# Tuning an antibody against an mRNA interferase

The target is an mRNA interferase, a type of enzyme that cuts messenger RNA. The site is a polar patch of helix, strand and loop, rich in lysine and glutamate, and the binder is an antibody Fv with a heavy and a light chain.

Target: MTRGDVYMLDFGIPAGSEPGMRRPVIIIQSDKKNLNSLNTKIVVPLTSNTVNAELKGNVFIPKNESQLPKNSVALVHQIIVVDKSRLEEKVGKVSKHILLQIEQEIDYVLKE

Starting design: VH: EVQLVESGGGLVQPGGSLRLSCAASGFFFGWHAMSWVRQAPGKGLEWVSVIDDDGSTNYADSVKGRFTISRHNSKNTLYLQMNSLRAEDTAVYYCARGSPQFDVWGQGTTVTVSS VL: DIVMTQSPSFLSASVGDRVTITCRASQGFDYSLAWYQQKPGKAPKLLIYAADSLESGVPSRFSGSGSGTEFTLTISSLQPEDFATYYCQQYNDDEYVTFGQGTKLEIK

Predicted structure:
């Protein structure tokens, strides 16, 4: 698992009668040895719903920059930590250009 | 281990038909677009066809109307039905995962169209 | 259709050399370019996508650069296993992808 990898993550069984949510997530955690050795990974969820692609806190990802079958939106404002055992299959990797945009959007979301 | 294994190649006369198969393993087949890419003897690579995860298809102009790509997601299998074969279709045919770039390739199956 | 022209068509080099292969496009585009390595009798292997993004498991001696109409694959210190044919591929238009004609890299 390295920075920029896209894995499938099962968010579990939703409350009520809703089907479970399996979503791709981008690993954004640094590859520095002390961080990469942790059992947890910091990730950003993706959605294939591109309606809000231009909203602040979101990054549009053309499919040709992610090795994914569809255009996606990175929901940077939904940054989370997960145990790496919850990351199922690697399904792609985002380009350097997308990673730079996500880094800029993290600044927007977190900095005043 | 991610694998793609092609089969169904062979010798066929002009105007004949062949059906190629590609068995996929080690990944969520239904999540990915799947493609066929061919290589004529001693020549470069030529994209042939794609089928997206939702079943949408596209074809190179040289094969439109003659070739049909399909998939069976529960069997993890990609197909290429080739009709009205011509000598220019002679090539190694590769199954590839992805579109528009191809991150996993099979070993290829050889199709020879000759009288 | 975007025509991709590779140069050189043939390259002879020694282990340890820095090697540069260029691909030129008939129409400009930003990052929708991939590089593949193919050894005789083997399937192609993806090296670089999005012009400069390294595919997982590919050694760091491989790098890509460029935009517009000119793209470059560089091998910083050639290894014995790097002797192969290299193809660029444009995918600016999802409907039609095209490959360059190939560059054969041989041991001197």
């Amino acid at each position: 698992m390295t920075r920029g990898d896209v894995y499938m993550l099962d968010f579990g069984i939703p409350a009520g009668s809703e089907p479970g949510m399996r979503r791709p997530v981008i690993i954004i955690q640094s590859d520095k040895k002390n961080l990469n050795s942790l059992n947890t990974k910091i990730v950003v969820p993706l959605t294939s719903n591109t309606v809000n692609a231009e909203l602040k806190g979101n990054v549009f990802i053309p499919k040709n920059e992610s090795q994914l079958p569809k255009n996606s939106v990175a929901l940077v404002h939904q940054i989370i930590v997960v145990d790496k055992s919850r990351l199922e299959e690697k399904v792609g990797k985002v380009s350097k250009h997308i990673l730079l945009q996500i880094e800029q959007e993290i600044d927007y979301v977190l900095k005043e | 281990e991610v694998q793609l294994v092609e089969s169904g190649g062979g010798l066929v006369q002009p105007g004949g038909s062949l059906r190629l198969s590609c068995a996929a393993s080690g990944f969520f087949f239904g999540w990915h677009a799947m493609s066929w890419v061919r290589q004529a003897p001693g020549k470069g690579l030529e994209w042939v066809s794609v089928i997206d995860d939702d079943g949408s298809t596209n074809y190179a102009d040289s094969v439109k109307g003659r070739f049909t790509i399909s998939r069976h997601n529960s069997k993890n299998t990609l197909y290429l039905q080739m009709n009205s074969l011509r000598a220019e279709d002679t090539a190694v045919y590769y199954c590839a995962r992805g579109s528009p770039q191809f991150d996993v390739w099979g070993q290829g199956t050889t199709v020879t169209v000759s009288s | 259709d975007i025509v991709m022209t590779q140069s050189p068509s043939f390259l002879s080099a020694s282990v340890g050399d820095r090697v540069t292969i260029t691909c030129r496009a008939s129409q400009g585009f930003d990052y929708s370019l991939a590089w593949y390595q193919q050894k005789p009798g083997k399937a192609p292997k993806l090296l670089i996508y999005a012009a400069d993004s390294l595919e997982s498991g590919v050694p760091s001696r491989f790098s890509g650069s460029g935009s517009g109409t000119e793209f470059t694959l560089t091998i910083s210190s050639l290894q014995p296993e790097d002797f192969a044919t290299y193809y660029c591929q444009q995918y600016n238009d999802d409907e039609y992808v095209t490959f360059g004609q190939g560059t054969k890299l041989e041991i001197k």

Residues are numbered sequentially along each chain, not by an antibody scheme. All structures and binding effects here are computed rather than measured, so they may be mistaken.

## 1. Heavy 28

Heavy Phe28, in CDR-H1, rests against target Glu89 and hydrogen-bonds to it through the backbone. Which way does p.Phe28Thr shift affinity?

Upward, by a large predicted margin. Threonine keeps the backbone bond and adds a side-chain bond to Glu89, which heavy Trp31 now also touches. A small hydroxyl group probably suits the carboxylate better than a nonpolar ring does. This mutant becomes the running best.

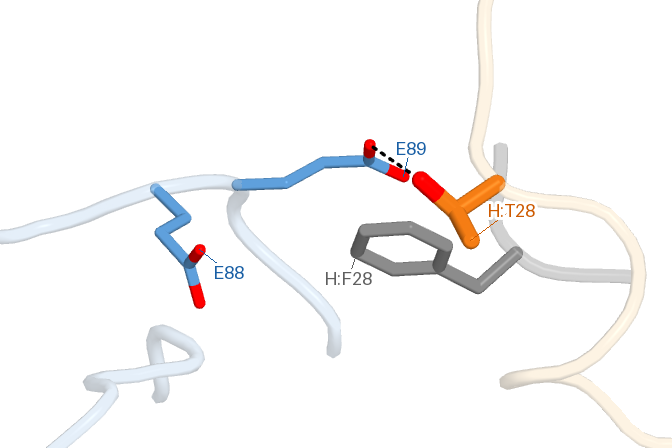
Heavy p.Phe28Thr beside target Glu88 and Glu89, with the old side chain gray, the new one orange and the target's residues blue. Each close-up shows one of several predicted models, with close polar atoms joined by dashes; a bond that most other predictions lack is treated as absent in the text.

## 2. Heavy 28 and light 32

Heavy Thr28 bonds to target Glu89, and light Ser32, in CDR-L1, to target Asn64. Would you expect heavy p.Thr28Arg/light p.Ser32Gln to loosen the hold?

Yes, the predicted hold is far looser, and the complex has no reliable pose. Both replacements are longer and may overshoot their partners, but either could be responsible.

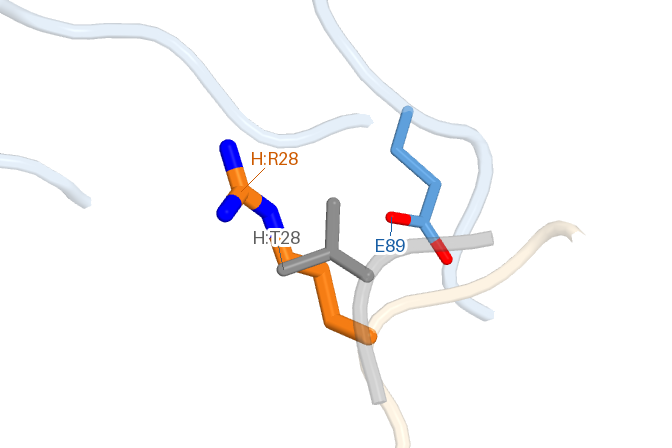
Heavy p.Thr28Arg with target Glu89.

## 3. Heavy 101

Heavy Gln101, in CDR-H3, hydrogen-bonds to the backbone of target Ser66. Briefly, what does p.Gln101Glu do to binding?

It impairs predicted binding. Glutamate loses the bond and only grazes target Asn64 and Gln67. Unlike glutamine, it has no side-chain NH to offer a backbone carbonyl, which may be why.

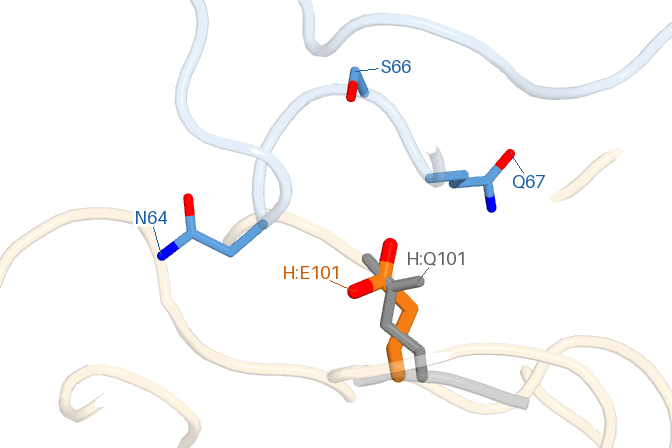
Heavy p.Gln101Glu near target Asn64, Ser66 and Gln67.

## 4. Heavy 33 and light 91

Heavy Ala33, in CDR-H1, just reaches target Pro69, while light Tyr91, in CDR-L3, lies against target Asn64. Does heavy p.Ala33Leu/light p.Tyr91Phe make a better binder?

Yes, the prediction improves. Leucine settles onto Pro69 and phenylalanine stays against Asn64, which gains hydrogen bonds with heavy Gln101 and the backbone of light Tyr31. Salt bridges from heavy Asp54 to target Lys70 and light Asp94 to target Lys63 disappear. A closer fit plausibly outweighs those losses, though neither change can claim the credit alone. Both carry forward in the new running best.

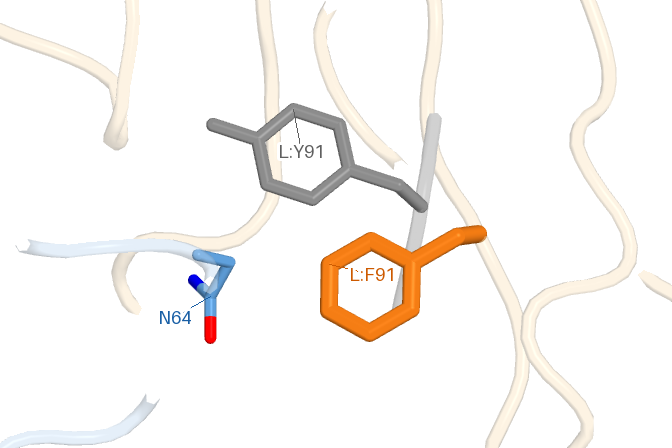
Light p.Tyr91Phe against target Asn64.

## 5. Light 91

Light Phe91 leans on target Asn64. Say I need a binder at least as good as the running best: does p.Phe91Asn clear that bar?

No, its predicted binding falls short. Asparagine hardly reaches Asn64, heavy Gln101 stops nestling against that residue, and light Tyr49 loses contacts with target Lys93 and Ser95. The broad ring, shared by tyrosine and phenylalanine, seems to support the surrounding interface.

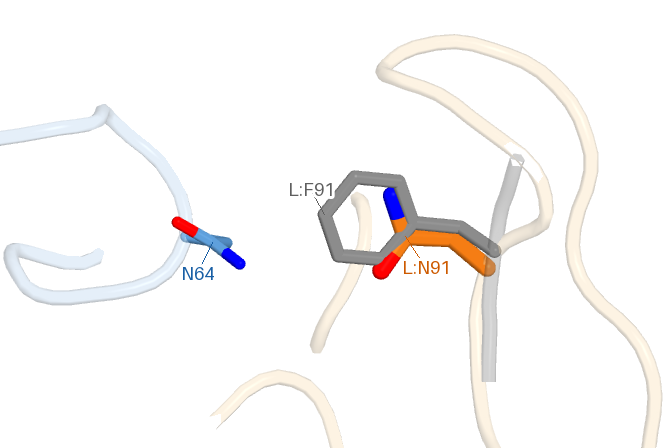
Light p.Phe91Asn beside target Asn64.

## 6. Light 31

Light Tyr31, in CDR-L1, covers target Glu65 and His97, and its backbone bonds to target Asn64. In which direction does p.Tyr31Gly move affinity?

Predicted affinity drops steeply, with no dependable pose. Glycine removes the ring and makes the loop more flexible, and either effect could be costly.

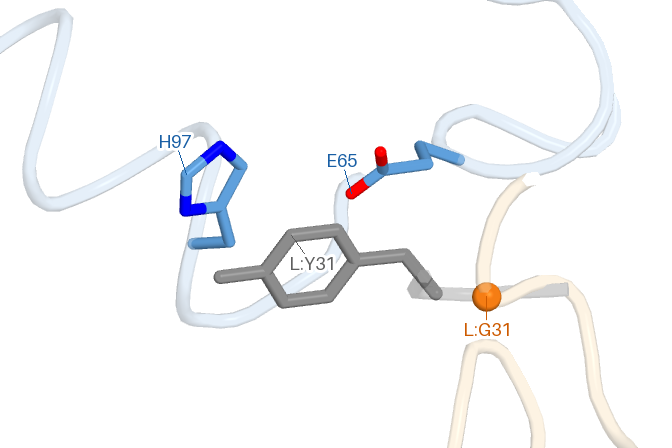
Light p.Tyr31Gly with target Glu65 and His97.

## 7. Light 50

Light Ala50, in CDR-L2, brushes target Asn64, Glu65 and Ser95. Should p.Ala50Asn loosen the binder's grip?

Yes, the modelled grip is much weaker, and the binder's placement becomes uncertain. With no contacts to inspect, one guess is that an amide enclosed here finds no suitable hydrogen-bond partners.

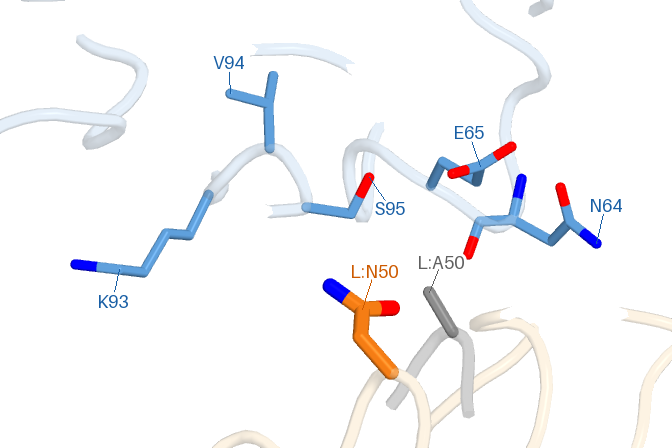
Light p.Ala50Asn among target Asn64, Glu65, Lys93, Val94 and Ser95.

## 8. Light 49 and 50

Light Tyr49, a framework residue, lies across target Gln67, Lys93, Val94 and Ser95 and bonds to the backbone of Lys93 and Val94. Its neighbor Ala50 makes only glancing contact. In short, how does light p.Tyr49Leu/p.Ala50Tyr affect binding?

Predicted binding suffers. Leu49 retains only Gln67, while Tyr50 takes over the Lys93 to Ser95 stretch and bonds to the target backbone at Glu65, Ser66 and Lys93. Light Tyr31 gains bonds to Glu65 and His97, but the backbone bonds from light Tyr31 to target Asn64 and light Asp52 to target Lys96 vanish. Moving the ring may disturb its neighbors more than the new contacts repay.

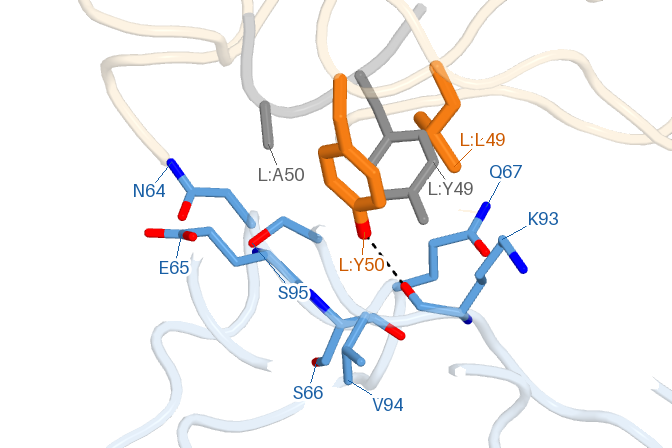
Light p.Tyr49Leu/p.Ala50Tyr with target Asn64 through Gln67 and Lys93 through Ser95.

## 9. Light 53

Light Ser53, in CDR-L2, sits against target Ser95 and bonds to the backbone of target Lys96. Is the p.Ser53Asp mutant a better binder?

No, it is predicted to be far worse. Aspartate keeps both interactions and also touches Lys96 more broadly, but forms no salt bridge. Elsewhere, light Tyr31 and heavy Gln101 lose contacts around target Asn64 and Glu65. Another negative charge near light Asp52 and Glu55 may be unwelcome, though the local contacts do not explain so large a drop.

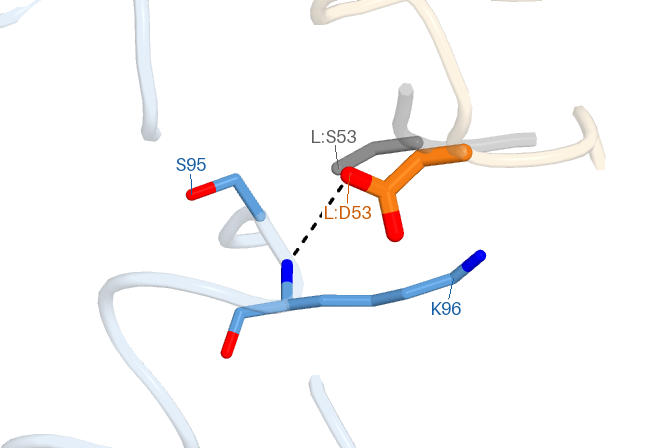
Light p.Ser53Asp beside target Ser95 and Lys96.

## 10. Heavy 53 and 100

Heavy Asp53, in CDR-H2, touches target Pro69 and forms a salt bridge with target Lys70. Heavy Pro100, in CDR-H3, rests on target Asn64. Does heavy p.Asp53Ser/p.Pro100Ser at least match the running best?

No, the prediction falls well short and gives no trustworthy pose. The mutant gives up both a charge pair and a loop-stiffening proline, and their costs cannot be separated.

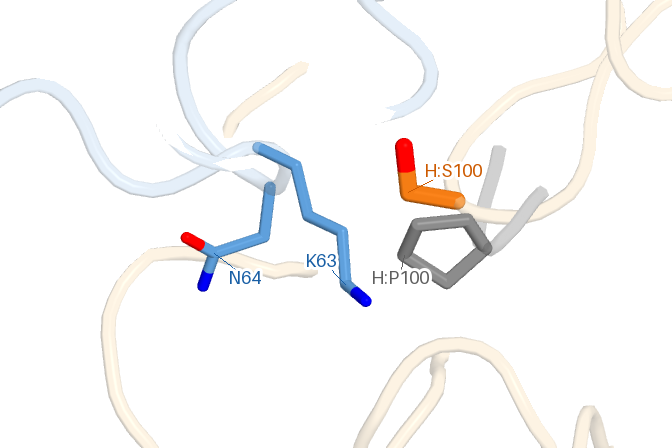
Heavy p.Pro100Ser near target Lys63 and Asn64.

## 11. Heavy 53 and light 31

Heavy Asp53 pairs with target Lys70, and light Tyr31 spans target Glu65 and His97. Where does heavy p.Asp53Arg/light p.Tyr31Gln send affinity?

Sharply downward in the prediction, with the pose unresolved. Arginine could repel Lys70, and glutamine, like glycine earlier, lacks the ring at light 31. Either might be enough.

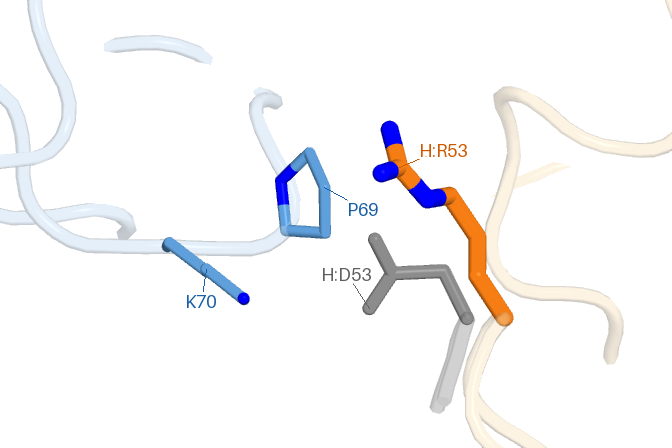
Heavy p.Asp53Arg with target Pro69 and Lys70.

## 12. Heavy 32

Heavy His32, in CDR-H1, presses against target Val91. Would p.His32Ser weaken the hold?

Yes, the computed hold weakens greatly. Serine makes no lasting contact with the target, probably because it is too short to cover this hydrophobic spot.

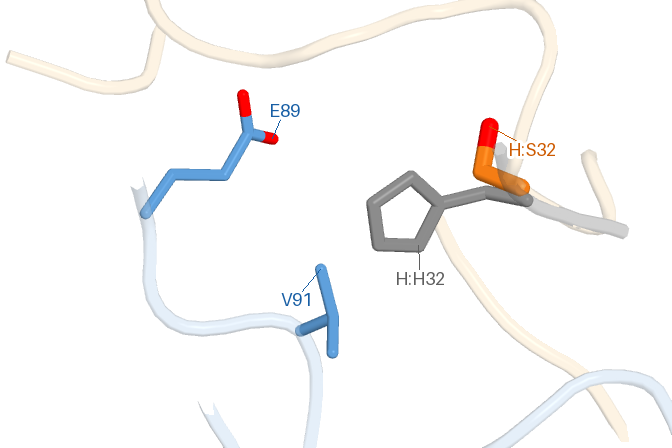
Heavy p.His32Ser near target Glu89 and Val91.

## 13. Light 54

Light Leu54, in CDR-L2, skims target Lys93. Briefly, what is the effect of p.Leu54Tyr?

It lowers predicted affinity. Tyrosine lies along target Lys96, usually a reasonable pairing for an aromatic ring, so the contacts leave this loss unexplained.

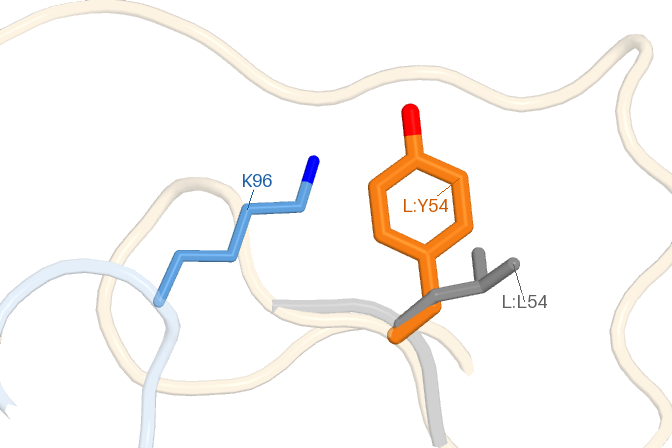
Light p.Leu54Tyr against target Lys96.

## 14. Heavy 28

Heavy Thr28 holds target Glu89 through both backbone and side chain. Does p.Thr28Tyr improve the binder?

No, predicted binding is much poorer, and no convincing pose emerges. Tyrosine has a hydroxyl too, but at the far end of a ring. Together with the phenylalanine and arginine results, this suggests the position prefers a compact side chain.

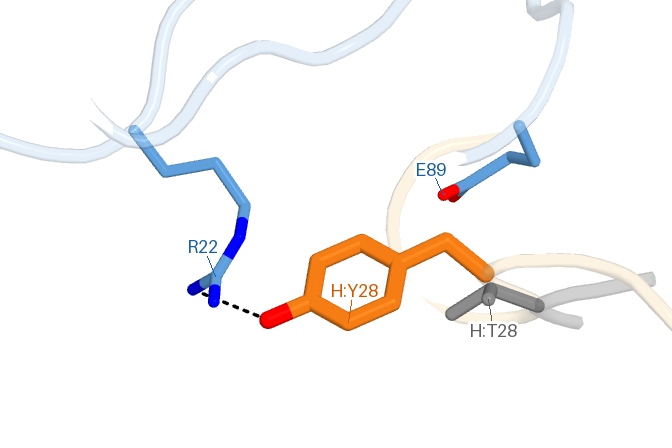
Heavy p.Thr28Tyr with target Arg22 and Glu89.

## 15. Heavy 100 and light 53

Heavy Pro100 contacts target Asn64, while light Ser53 meets target Ser95 and the Lys96 backbone. Is heavy p.Pro100Lys/light p.Ser53Ile at least as good as the running best?

No, it misses by a wide predicted margin, and its pose is in doubt. Lysine may relax CDR-H3 and isoleucine cannot make serine's side-chain hydrogen bonds, but the blame cannot be divided.

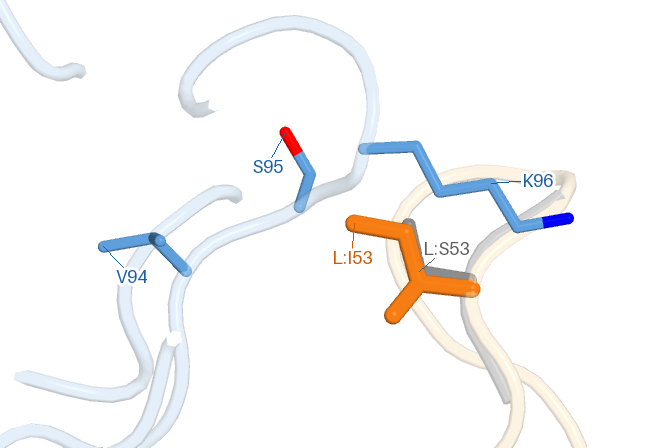
Light p.Ser53Ile, laid onto the earlier design's pose, with target Val94, Ser95 and Lys96.

## 16. Light 49 and 54

Light Tyr49 touches target Gln67 and the Lys93 to Ser95 stretch, bonding to the backbone there, while light Leu54 only grazes Lys93. Which way does light p.Tyr49Phe/p.Leu54Trp shift affinity?

Upward: affinity is predicted to rise. Phe49 gives up the hydrogen bonds and Gln67 but still covers Lys93, Val94 and Ser95, and Trp54 lies against target Lys96. Tyr54 also reached Lys96 and fared worse, so that contact alone is no explanation. The gain could come from tryptophan's larger face, the lost hydroxyl at 49, or both. This mutant becomes the running best.

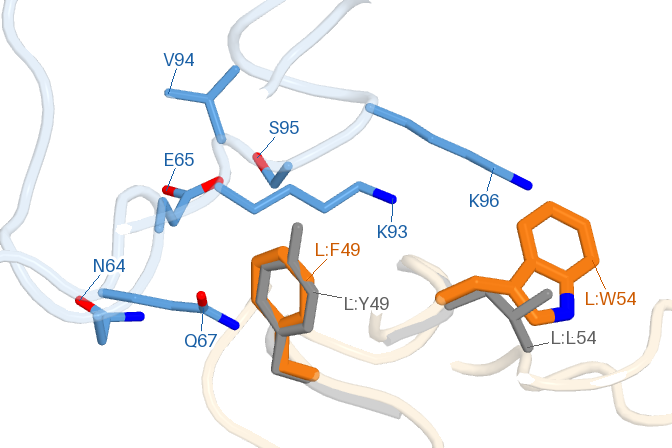
Light p.Tyr49Phe/p.Leu54Trp with target Asn64, Glu65, Gln67 and Lys93 through Lys96.

## The best design

Mutant 16 is the best overall, carrying heavy p.Phe28Thr/p.Ala33Leu and light p.Tyr49Phe/p.Leu54Trp/p.Tyr91Phe. Its predicted binding is far better than the starting design's, and its interface is modelled with confidence.

Final design: VH: EVQLVESGGGLVQPGGSLRLSCAASGFTFGWHLMSWVRQAPGKGLEWVSVIDDDGSTNYADSVKGRFTISRHNSKNTLYLQMNSLRAEDTAVYYCARGSPQFDVWGQGTTVTVSS VL: DIVMTQSPSFLSASVGDRVTITCRASQGFDYSLAWYQQKPGKAPKLLIFAADSWESGVPSRFSGSGSGTEFTLTISSLQPEDFATYYCQQFNDDEYVTFGQGTKLEIK

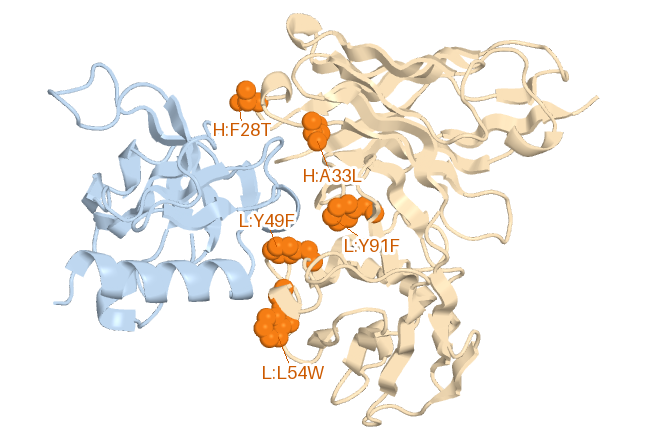
The whole final complex, with the target pale blue, the binder pale orange and the side chains that differ from the start as orange spheres.

## What this target wants

On the heavy chain, the predictions favor a small hydroxyl side chain at 28 for target Glu89, and histidine at 32 beside Trp31 to cover target Val91. The best design also has Leu33 on target Pro69 and Asp53 paired with target Lys70, though neither was tested alone.

Target Asn64 is a hub. The predictions favor surrounding it with a ring at light 91, a neutral amide at heavy 101 and tyrosine at light 31. Heavy Pro100 belongs here too, although it was only replaced alongside other changes.

Along target Lys93 to Lys96, the favored light-chain arrangement is Phe49 together with Trp54, plus small, uncharged Ala50 and Ser53. Light Glu55, Ser56 and Glu95 add polar links to target Gln67, Lys90 and Lys63 respectively, but their importance is untested.

The predictions argue against bulk at heavy 28, new acids at heavy 101 or light 53, asparagine at light 50, tyrosine at light 54, and removing the rings at heavy 32, light 31 or light 91. Above all, they favor keeping the existing network intact over adding a contact at its expense.